User: The target is the ribosomal processing cysteine protease Prp from Proteinivoraceae.

Target sequence: MVKVSFKKEKENYVGYEIVGHSGYSQHGEDIVCAAISALAQTTLLGIKKLVTEDLTYDVRSGYLKVTYPKKLTEKQRADVNLLTEAMFLGLREIEKQYEKYLKVSIVSI

Starting nanobody, numbered sequentially along the chain: EVQLVESGGGLVQPGGSLRLSCVGSGRFPSALFLGWYRQAPGQEPEFLARINFVGDTTYADSVKGRFTISRDLAKSTVYLQMDYLKPEDTAVYYCNAEFLDGSREAWGQGTQVTVSS

Backbone model:
Amino acid sequence: MVKVSFKKEKENYVGYEIVGHSGYSQHGEDIVCAAISALAQTTLLGIKKLVTEDLTYDVRSGYLKVTYPKKLTEKQRADVNLLTEAMFLGLREIEKQYEKYLKVSIVSI
Amino acid sequence: EVQLVESGGGLVQPGGSLRLSCVGSGRFPSALFLGWYRQAPGQEPEFLARINFVGDTTYADSVKGRFTISRDLAKSTVYLQMDYLKPEDTAVYYCNAEFLDGSREAWGQGTQVTVSS
């Protein structure tokens, strides 16, 4: 099961974290993992290239953590929220069909 | 599933250069890391270089400054440019891919590099 958690402070996303964990290697699991990976990678790359290079990330085997800067302009904050919300919505649709493979949560801080 | 195929190995003189290629199929574009390792007979596998999906690279000290990892995502290919080759670089070279599912990784079958006069 892959676990994706989004961190929010009030209405603003501050980052996301993904922990990959396979207890069972199944045919459908590879496709779902690829879809999750594509959404997560696209969001990081999109924010980094289009909004701000001042984000931090930790990429390791089976693990991805992205943390957004505390200091953002109003436009940058809106853009980060939009891109992150798009990722969240896409993952929620995948979760609906693949609950055994993906868990999506929001953690308020 | 991922299939990885290395190519570009061969015989080269000391001080020469080779460019290795690794072509991937299947879920290859979803890899978090792409990398190169080598193994000489009777030796443990040695890490050489890796590149993550953001483009960050890491090199082993033994090859830093001589080897360059790169990728062409449109061709599903990762490369290892090897310059100033030495006889101690003689080995079978393997490419590797690691994914978000940390219990699974993919390896190629290897390509031989021989550095000899």
């Amino acid at each position: 099961m892959v676990k994706v958690s989004f961190k929010k402070e009030k209405e603003n996303y501050v980052g996301y974290e993904i922990v990959g964990h396979s207890g069972y290697s199944q045919h459908g699991e590879d496709i779902v993992c690829a879809a999750i990976s594509a959404l997560a990678q696209t969001t990081l790359l999109g924010i980094k290239k289009l909004v701000t290079e001042d984000l931090t990330y930790d990429v390791r085997s089976g693990y991805l953590k992205v943390t957004y800067p505390k200091k953002l302009t109003e436009k940058q904050r809106a853009d980060v929220n939009l891109l992150t919300e798009a990722m969240f919505l896409g993952l929620r649709e995948i979760e609906k069909q693949y609950e055994k493979y993906l868990k999506v949560s929001i953690v308020s801080i | 599933e991922v299939q990885l195929v290395e190519s570009g190995g061969g015989l080269v003189q000391p001080g020469g250069s080779l460019r290795l290629s690794c072509v991937g199929s299947g879920r290859f574009p979803s890899a978090l890391f792409l990398g190169w390792y080598r193994q000489a007979p009777g030796q443990e596998p040695e890490f050489l270089a890796r590149i993550n999906f953001v483009g960050d690279t890491t090199y082993a000290d033994s090859v830093k400054g001589r080897f360059t990892i790169s990728r062409d995502l449109a061709k599903s290919t990762v490369y290892l440019q090897m310059d100033y080759l030495k006889p101690e670089d003689t080995a079978v070279y393997y490419c590797n891919a690691e994914f978000l599912d940390g219990s699974r990784e993919a390896w190629g079958q290897g390509t031989q590099v021989t550095v000899s006069s």

Reply: All binding outcomes here come from assessing interfaces in predicted structures, so both structures and outcomes are computed, not measured.

User: What does S30V/L100I do to the nanobody?

Reply: It is predicted to impair binding. In the parent, CDR1's Ser30 rests on target Ala34 and makes backbone hydrogen bonds to Ser37 and Gln41, while CDR3's Leu100 meets target Ile18. The mutant cannot be placed reliably, so neither edit can be singled out. The starting design remains the parent.

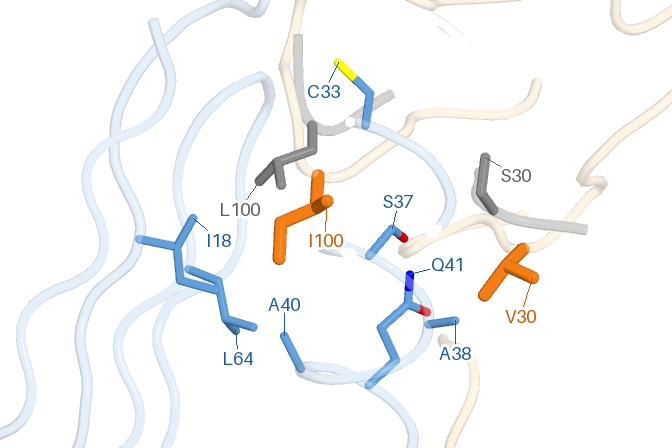
S30V and L100I near target Ile18, Ser37 and Gln41, with old side chains gray, new ones orange and target residues blue. These views use one predicted model apiece and draw its polar contacts as dashes; only those that persist from model to model count as bonds in the text.

User: How about R27S/D101T?

Reply: Predicted binding is about unchanged, so the parent stays. CDR1 loses Arg27's salt bridge to target Asp30. In CDR3, replacing Asp101 removes a negative charge beside target Glu29, and the threonine hydrogen-bonds to target Ser37 and the Cys33 backbone. Loss and gain may cancel.

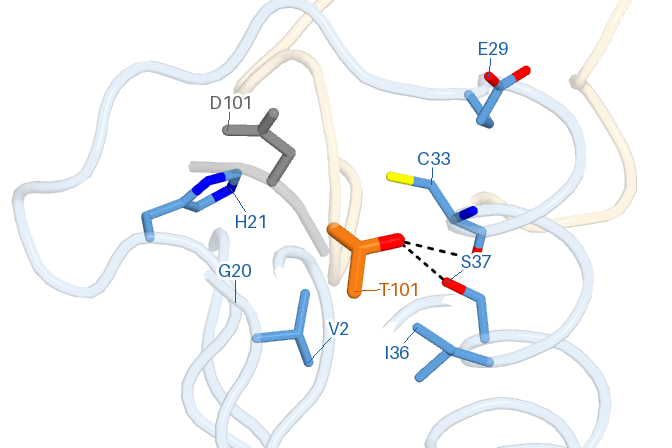
D101T beside target Glu29, Cys33 and Ser37.

User: And S30V/E98Q?

Reply: This pair is expected to hurt. The parent's Glu98, in CDR3, hydrogen-bonds to target Ser61, and its Ser30 lies against target Ala34. With no dependable model of the mutant complex, the cause stays open.

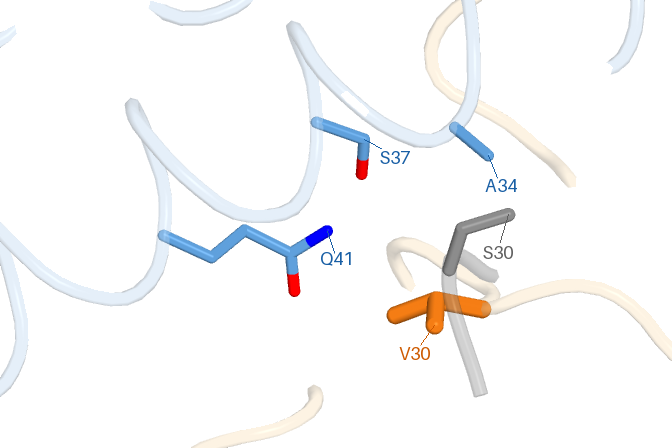
S30V with target Ala34, Ser37 and Gln41.

User: What happens with D56Y/L100F?

Reply: It is predicted to impair binding severely. CDR2's Asp56 hydrogen-bonds to target Tyr57 in the parent, and binder Leu100 touches target Ile18. Aromatic rings might crowd either site, though the mutant's placement is too uncertain to tell.

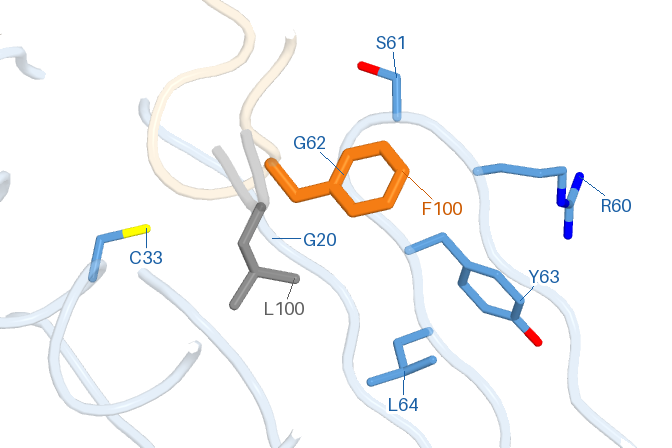
L100F overlaid on the parent's pose, near target Gly20, Gly62 and Tyr63.

User: What about F33L/D101R?

Reply: This mutant is predicted to improve binding greatly and becomes the parent. Where Asp101 faces a like charge, Arg101 forms a salt bridge with target Glu29 and lies along His21, Ser25 and Cys33. In CDR1, Leu33 contacts target Arg60 and Ser61, whereas phenylalanine contacts Val59 and Arg60. Binder Ala31 and Leu32 also pick up target Gln41. Turning repulsion into attraction is a plausible reason for the gain, although the leucine may contribute.

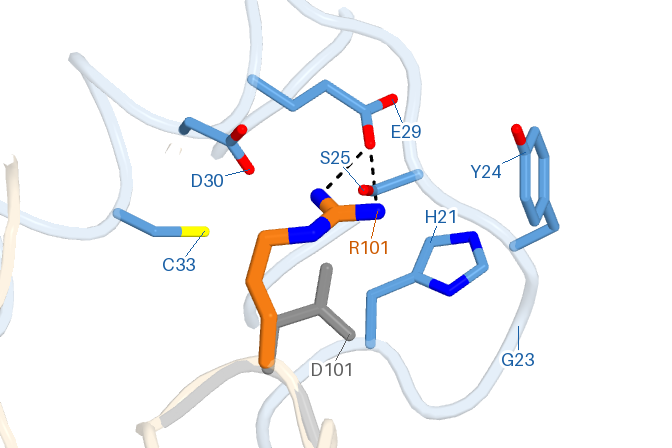
D101R among target His21, Ser25, Glu29 and Cys33.

User: How does E98L/R101A fare on that parent?

Reply: It is expected to hurt. Leu98 still touches target Ser61 but cannot keep the hydrogen bond. Ala101 reaches only target Cys33, giving up the Glu29 salt bridge, and CDR1 loses backbone hydrogen bonds too. New packing by binder Leu32 and Leu100 apparently fails to repay these polar losses.

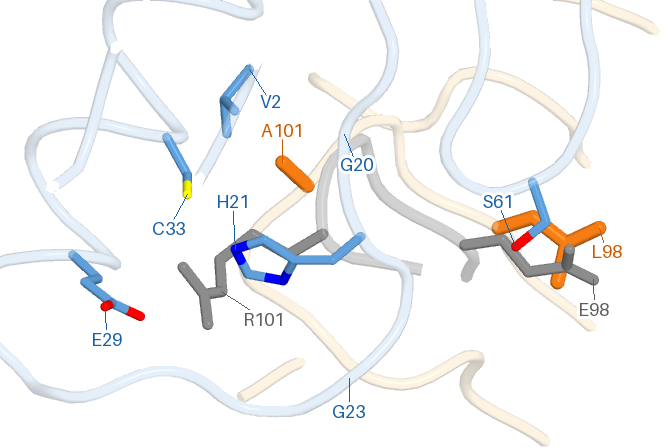
E98L and R101A near target Glu29, Cys33 and Ser61.

User: And F53Y/L100I/R101Y?

Reply: Together they are predicted to impair binding sharply. The parent's Phe53, in CDR2, sits in a largely hydrophobic patch of target Gln41, Leu44, Leu45, Val59 and Leu64, while its Leu100 nestles against target Ile18, Gly20 and Ile36. No trustworthy arrangement emerges for the mutant. Burying a hydroxyl at 53 or removing the positive charge at 101 could be costly.

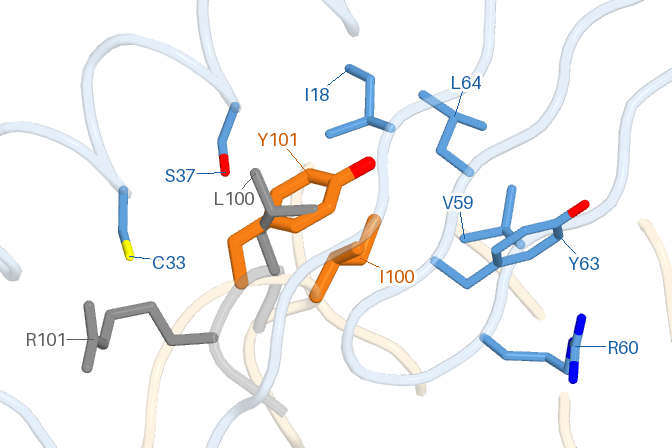
L100I and R101Y with target Ile18, Cys33 and Tyr63.

User: What does L33T/G102H do?

Reply: It is expected to hurt badly. Thr33 gives up leucine's contacts with target Arg60 and Ser61 and only grazes Val59. In CDR3, His102 adds hydrogen bonds to target His21 and Ser61, which glycine hardly reaches, but binder Glu98 loses its own bond to that serine. Lost packing or competition around target Ser61 may outweigh the additions.

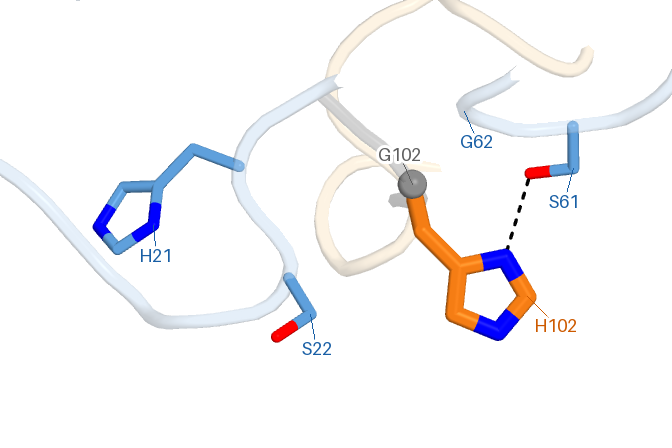
G102H beside target His21 and Ser61.

User: How about V54P/D56L?

Reply: These CDR2 edits are predicted to impair binding heavily. In the parent, Val54 leans on target Leu44, Lys48 and Tyr57, and binder Asp56 hydrogen-bonds to that tyrosine. Proline could distort the loop, and leucine's side chain cannot make the bond, but there is no reliable mutant structure to check this against.

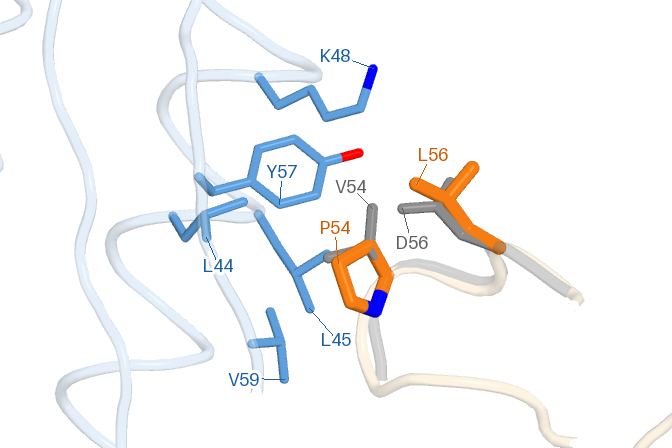
V54P and D56L superimposed on the parent's pose, near target Leu44, Lys48 and Tyr57.

User: What about P29F/S30V/E98Q?

Reply: This combination is expected to help, and it becomes the parent. CDR1's Phe29 only brushes target Gln41, as proline does. Binder Val30 keeps serine's contacts, including hydrogen bonds that use the backbone and so need no hydroxyl. Binder Gln98 touches target Ser61 without the former hydrogen bond. The contacts do not explain the gain. Since S30V/E98Q is predicted to hurt the starting design, the difference may lie in Phe29 or the inherited F33L/D101R.

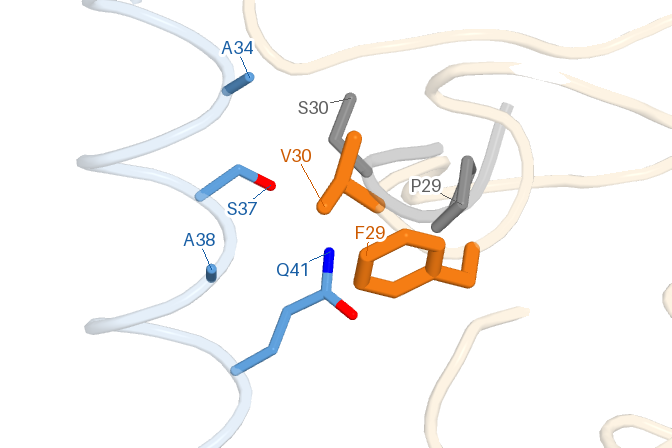
P29F and S30V near target Ala34, Ser37 and Gln41.

User: And R27A/F53W?

Reply: It is predicted to impair binding strongly. The parent's Arg27 touches target Ala34, and its Phe53 occupies the patch around target Leu45. Tryptophan may be too large there, but the mutant's position is unresolved, and shortening residue 27 could also matter.

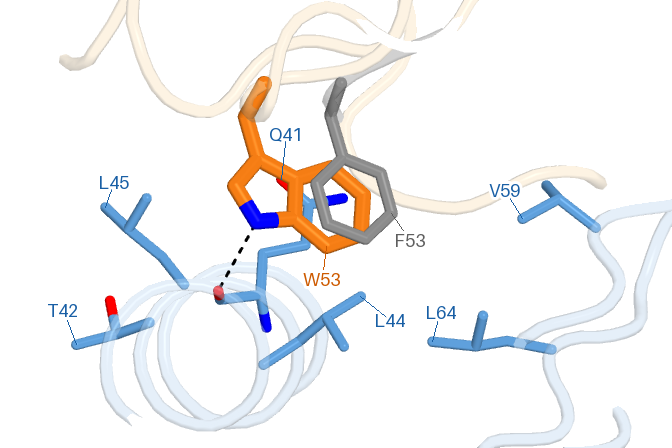
F53W among target Gln41, Leu45, Val59 and Leu64.

User: What happens with F99R/G102L?

Reply: The pair is expected to hurt considerably. CDR3's Arg99 preserves phenylalanine's backbone hydrogen bond with target Gly62. Unlike glycine, Leu102 presses against target Ser22, Ser61 and Gly62 and bonds to the His21 backbone. However, binder Val30 loses its hydrogen bonds to target Ser37 and Gln41, suggesting that a bulkier CDR3 shifts CDR1.

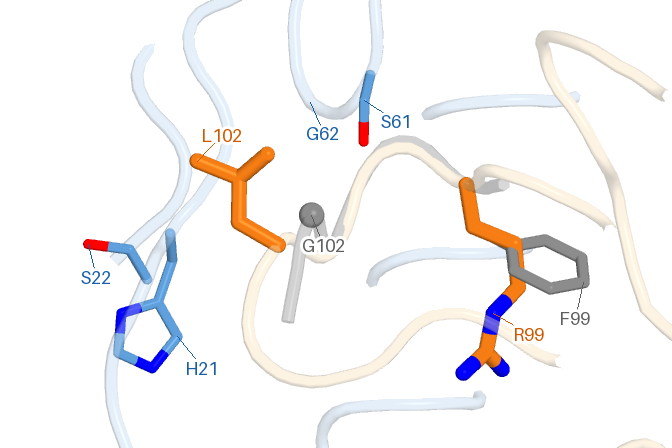
F99R and G102L beside target His21, Ser22, Ser61 and Gly62.

User: How does L32W/L100F fare?

Reply: It is predicted to impair binding by a wide margin. The parent's Leu32, in CDR1, meets target Gln41, and its Leu100 fits against target Ile18, Gly20 and Ile36. The mutant finds no convincing fit. Both mutants carrying Phe100 fare poorly, which suggests limited room, although neither isolates that edit.

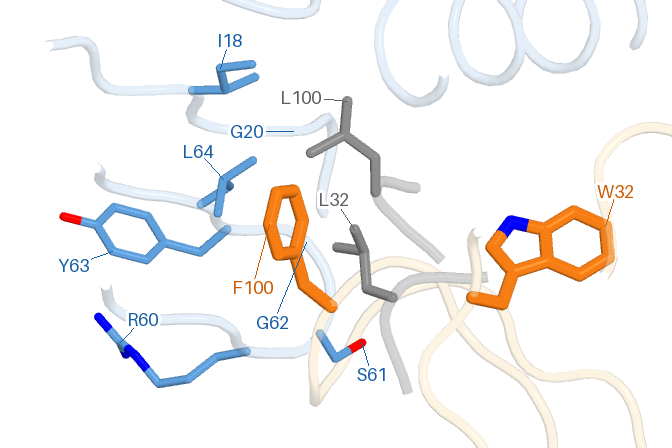
L32W and L100F overlaid on the parent's pose, with target Ile18, Gly20 and Leu64.

User: What does G102A/R104D do?

Reply: It is predicted to improve binding and is carried forward as the parent. Ala102, like glycine, only skims target Ser61 and Gly62. CDR3's Arg104 has little contact to lose, but aspartate puts a like charge near target Asp30. Binder Arg27 regains contact with that residue, while CDR3 loses hydrogen bonds to the target backbone at Gly23 and Ser25. These changes offer no clear explanation.

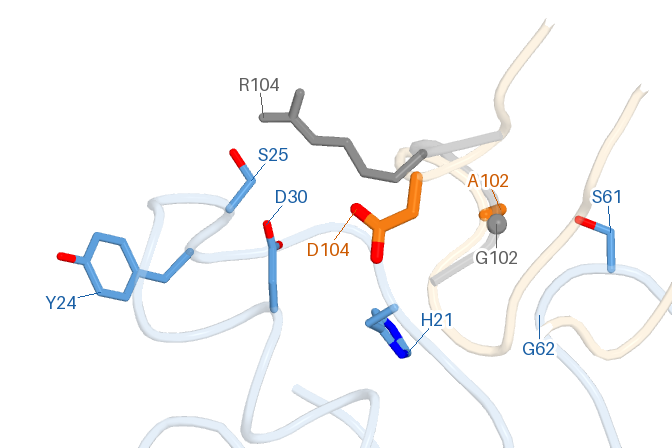
G102A and R104D near target Ser25, Asp30 and Ser61.

User: And F53Q/F99S?

Reply: Removing both rings is expected to hurt greatly. The parent's Phe99 holds target Gly62 through its backbone, whereas its Phe53 covers the hydrophobic patch, which polar glutamine probably suits poorly. The mutant has no well-defined placement, and Phe99 might also support the loop's shape.

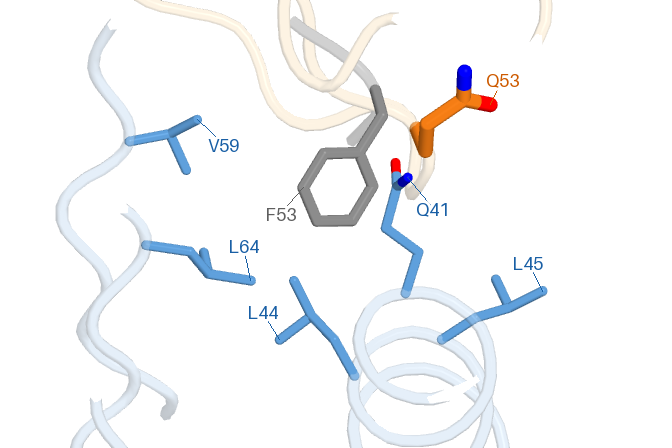
F53Q with target Leu44, Leu45, Val59 and Leu64.

User: What about T58D/L100I?

Reply: Little change in binding is expected, and the parent is kept. CDR2's residue 58 makes no lasting target contact in either form. Ile100 retains target Ile18 and Ser37 but loses Gly20 and Ile36, while binder Ala102 gains a backbone hydrogen bond to that glycine. A similarly sized aliphatic side chain seems tolerable here.

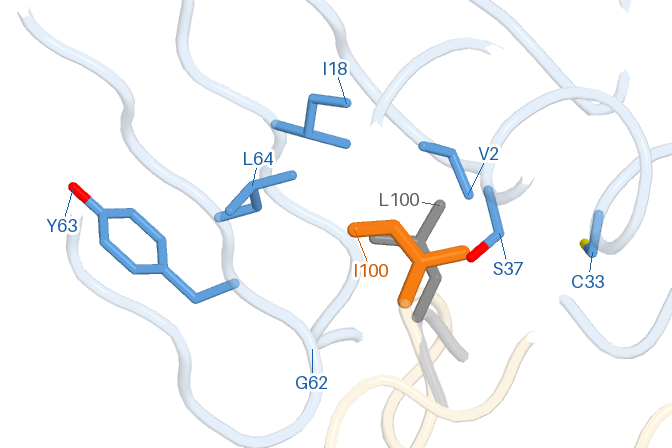
L100I beside target Ile18 and Ser37.

User: How about T58D/S103G?

Reply: Predicted binding stays level, so neither edit is adopted. Asp58 again has no stable partner on the target. CDR3's Ser103 has none either, and glycine there merely brushes target Ser61. Added contacts from binder Val30 to target Ala38 and binder Ala102 to target Gly20 bring no evident benefit.

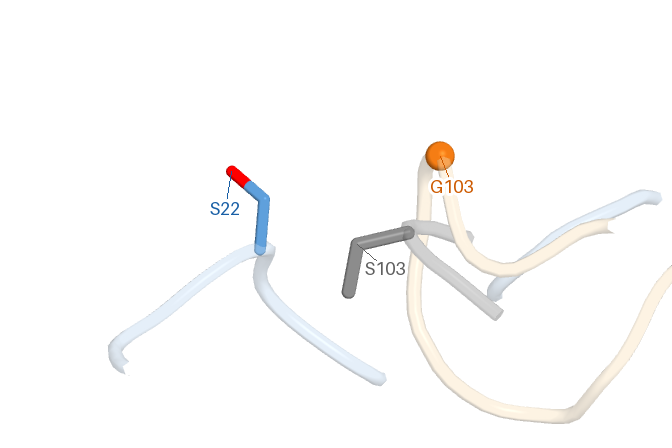
S103G near target Ser22.

User: What happens with R27W/F53P?

Reply: This mutant is predicted to impair binding severely. It replaces the arginine lying against target Asp30 and the ring covering the hydrophobic patch. Proline would offer less surface and might bend CDR2, though the modelled complex is too uncertain to confirm either effect.

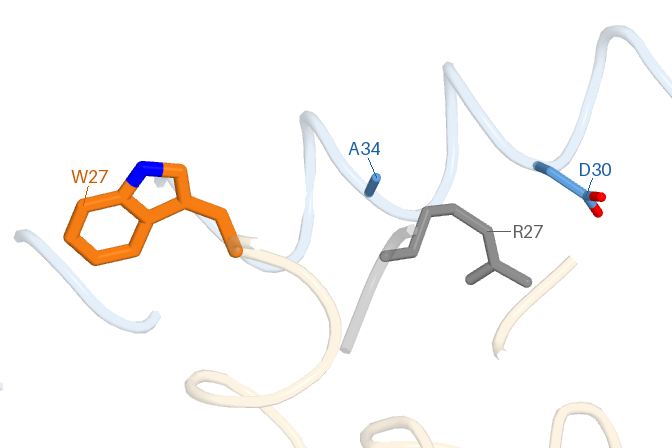
R27W superimposed on the parent's pose, near target Asp30 and Ala34.

User: Which design is best overall?

Reply: The one carrying P29F/S30V/F33L/E98Q/D101R/G102A/R104D is predicted to bind far better than the start, with a confidently modelled interface.

Its sequence: EVQLVESGGGLVQPGGSLRLSCVGSGRFFVALLLGWYRQAPGQEPEFLARINFVGDTTYADSVKGRFTISRDLAKSTVYLQMDYLKPEDTAVYYCNAQFLRASDEAWGQGTQVTVSS

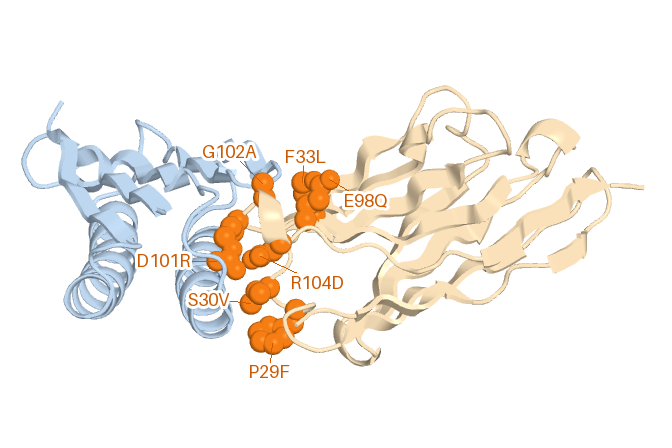
The whole final complex, with the target pale blue, the binder pale orange and side chains that differ from the start as orange spheres.

User: What does this target want from a binder?

Reply: The predictions favor two hydrophobic anchors: binder Phe53 on target Leu44, Leu45, Val59 and Leu64, and leucine or isoleucine at 100 against target Ile18. They also favor arginine at 101, which pairs with target Glu29 and Asp30 in the best design.

Around these, binder Leu32, Leu33 and Val54 supply aliphatic packing, and binder Asp56 hydrogen-bonds to target Tyr57. Binder positions 30 and 99 make backbone hydrogen bonds, and 102 appears best kept small.

The predictions argue against replacing Phe53, placing an aromatic ring at 100, removing Arg101's charge or adding a bulky side chain at 102, even one that makes new contacts. Every mutant combines edits, so these preferences for individual positions remain inferences.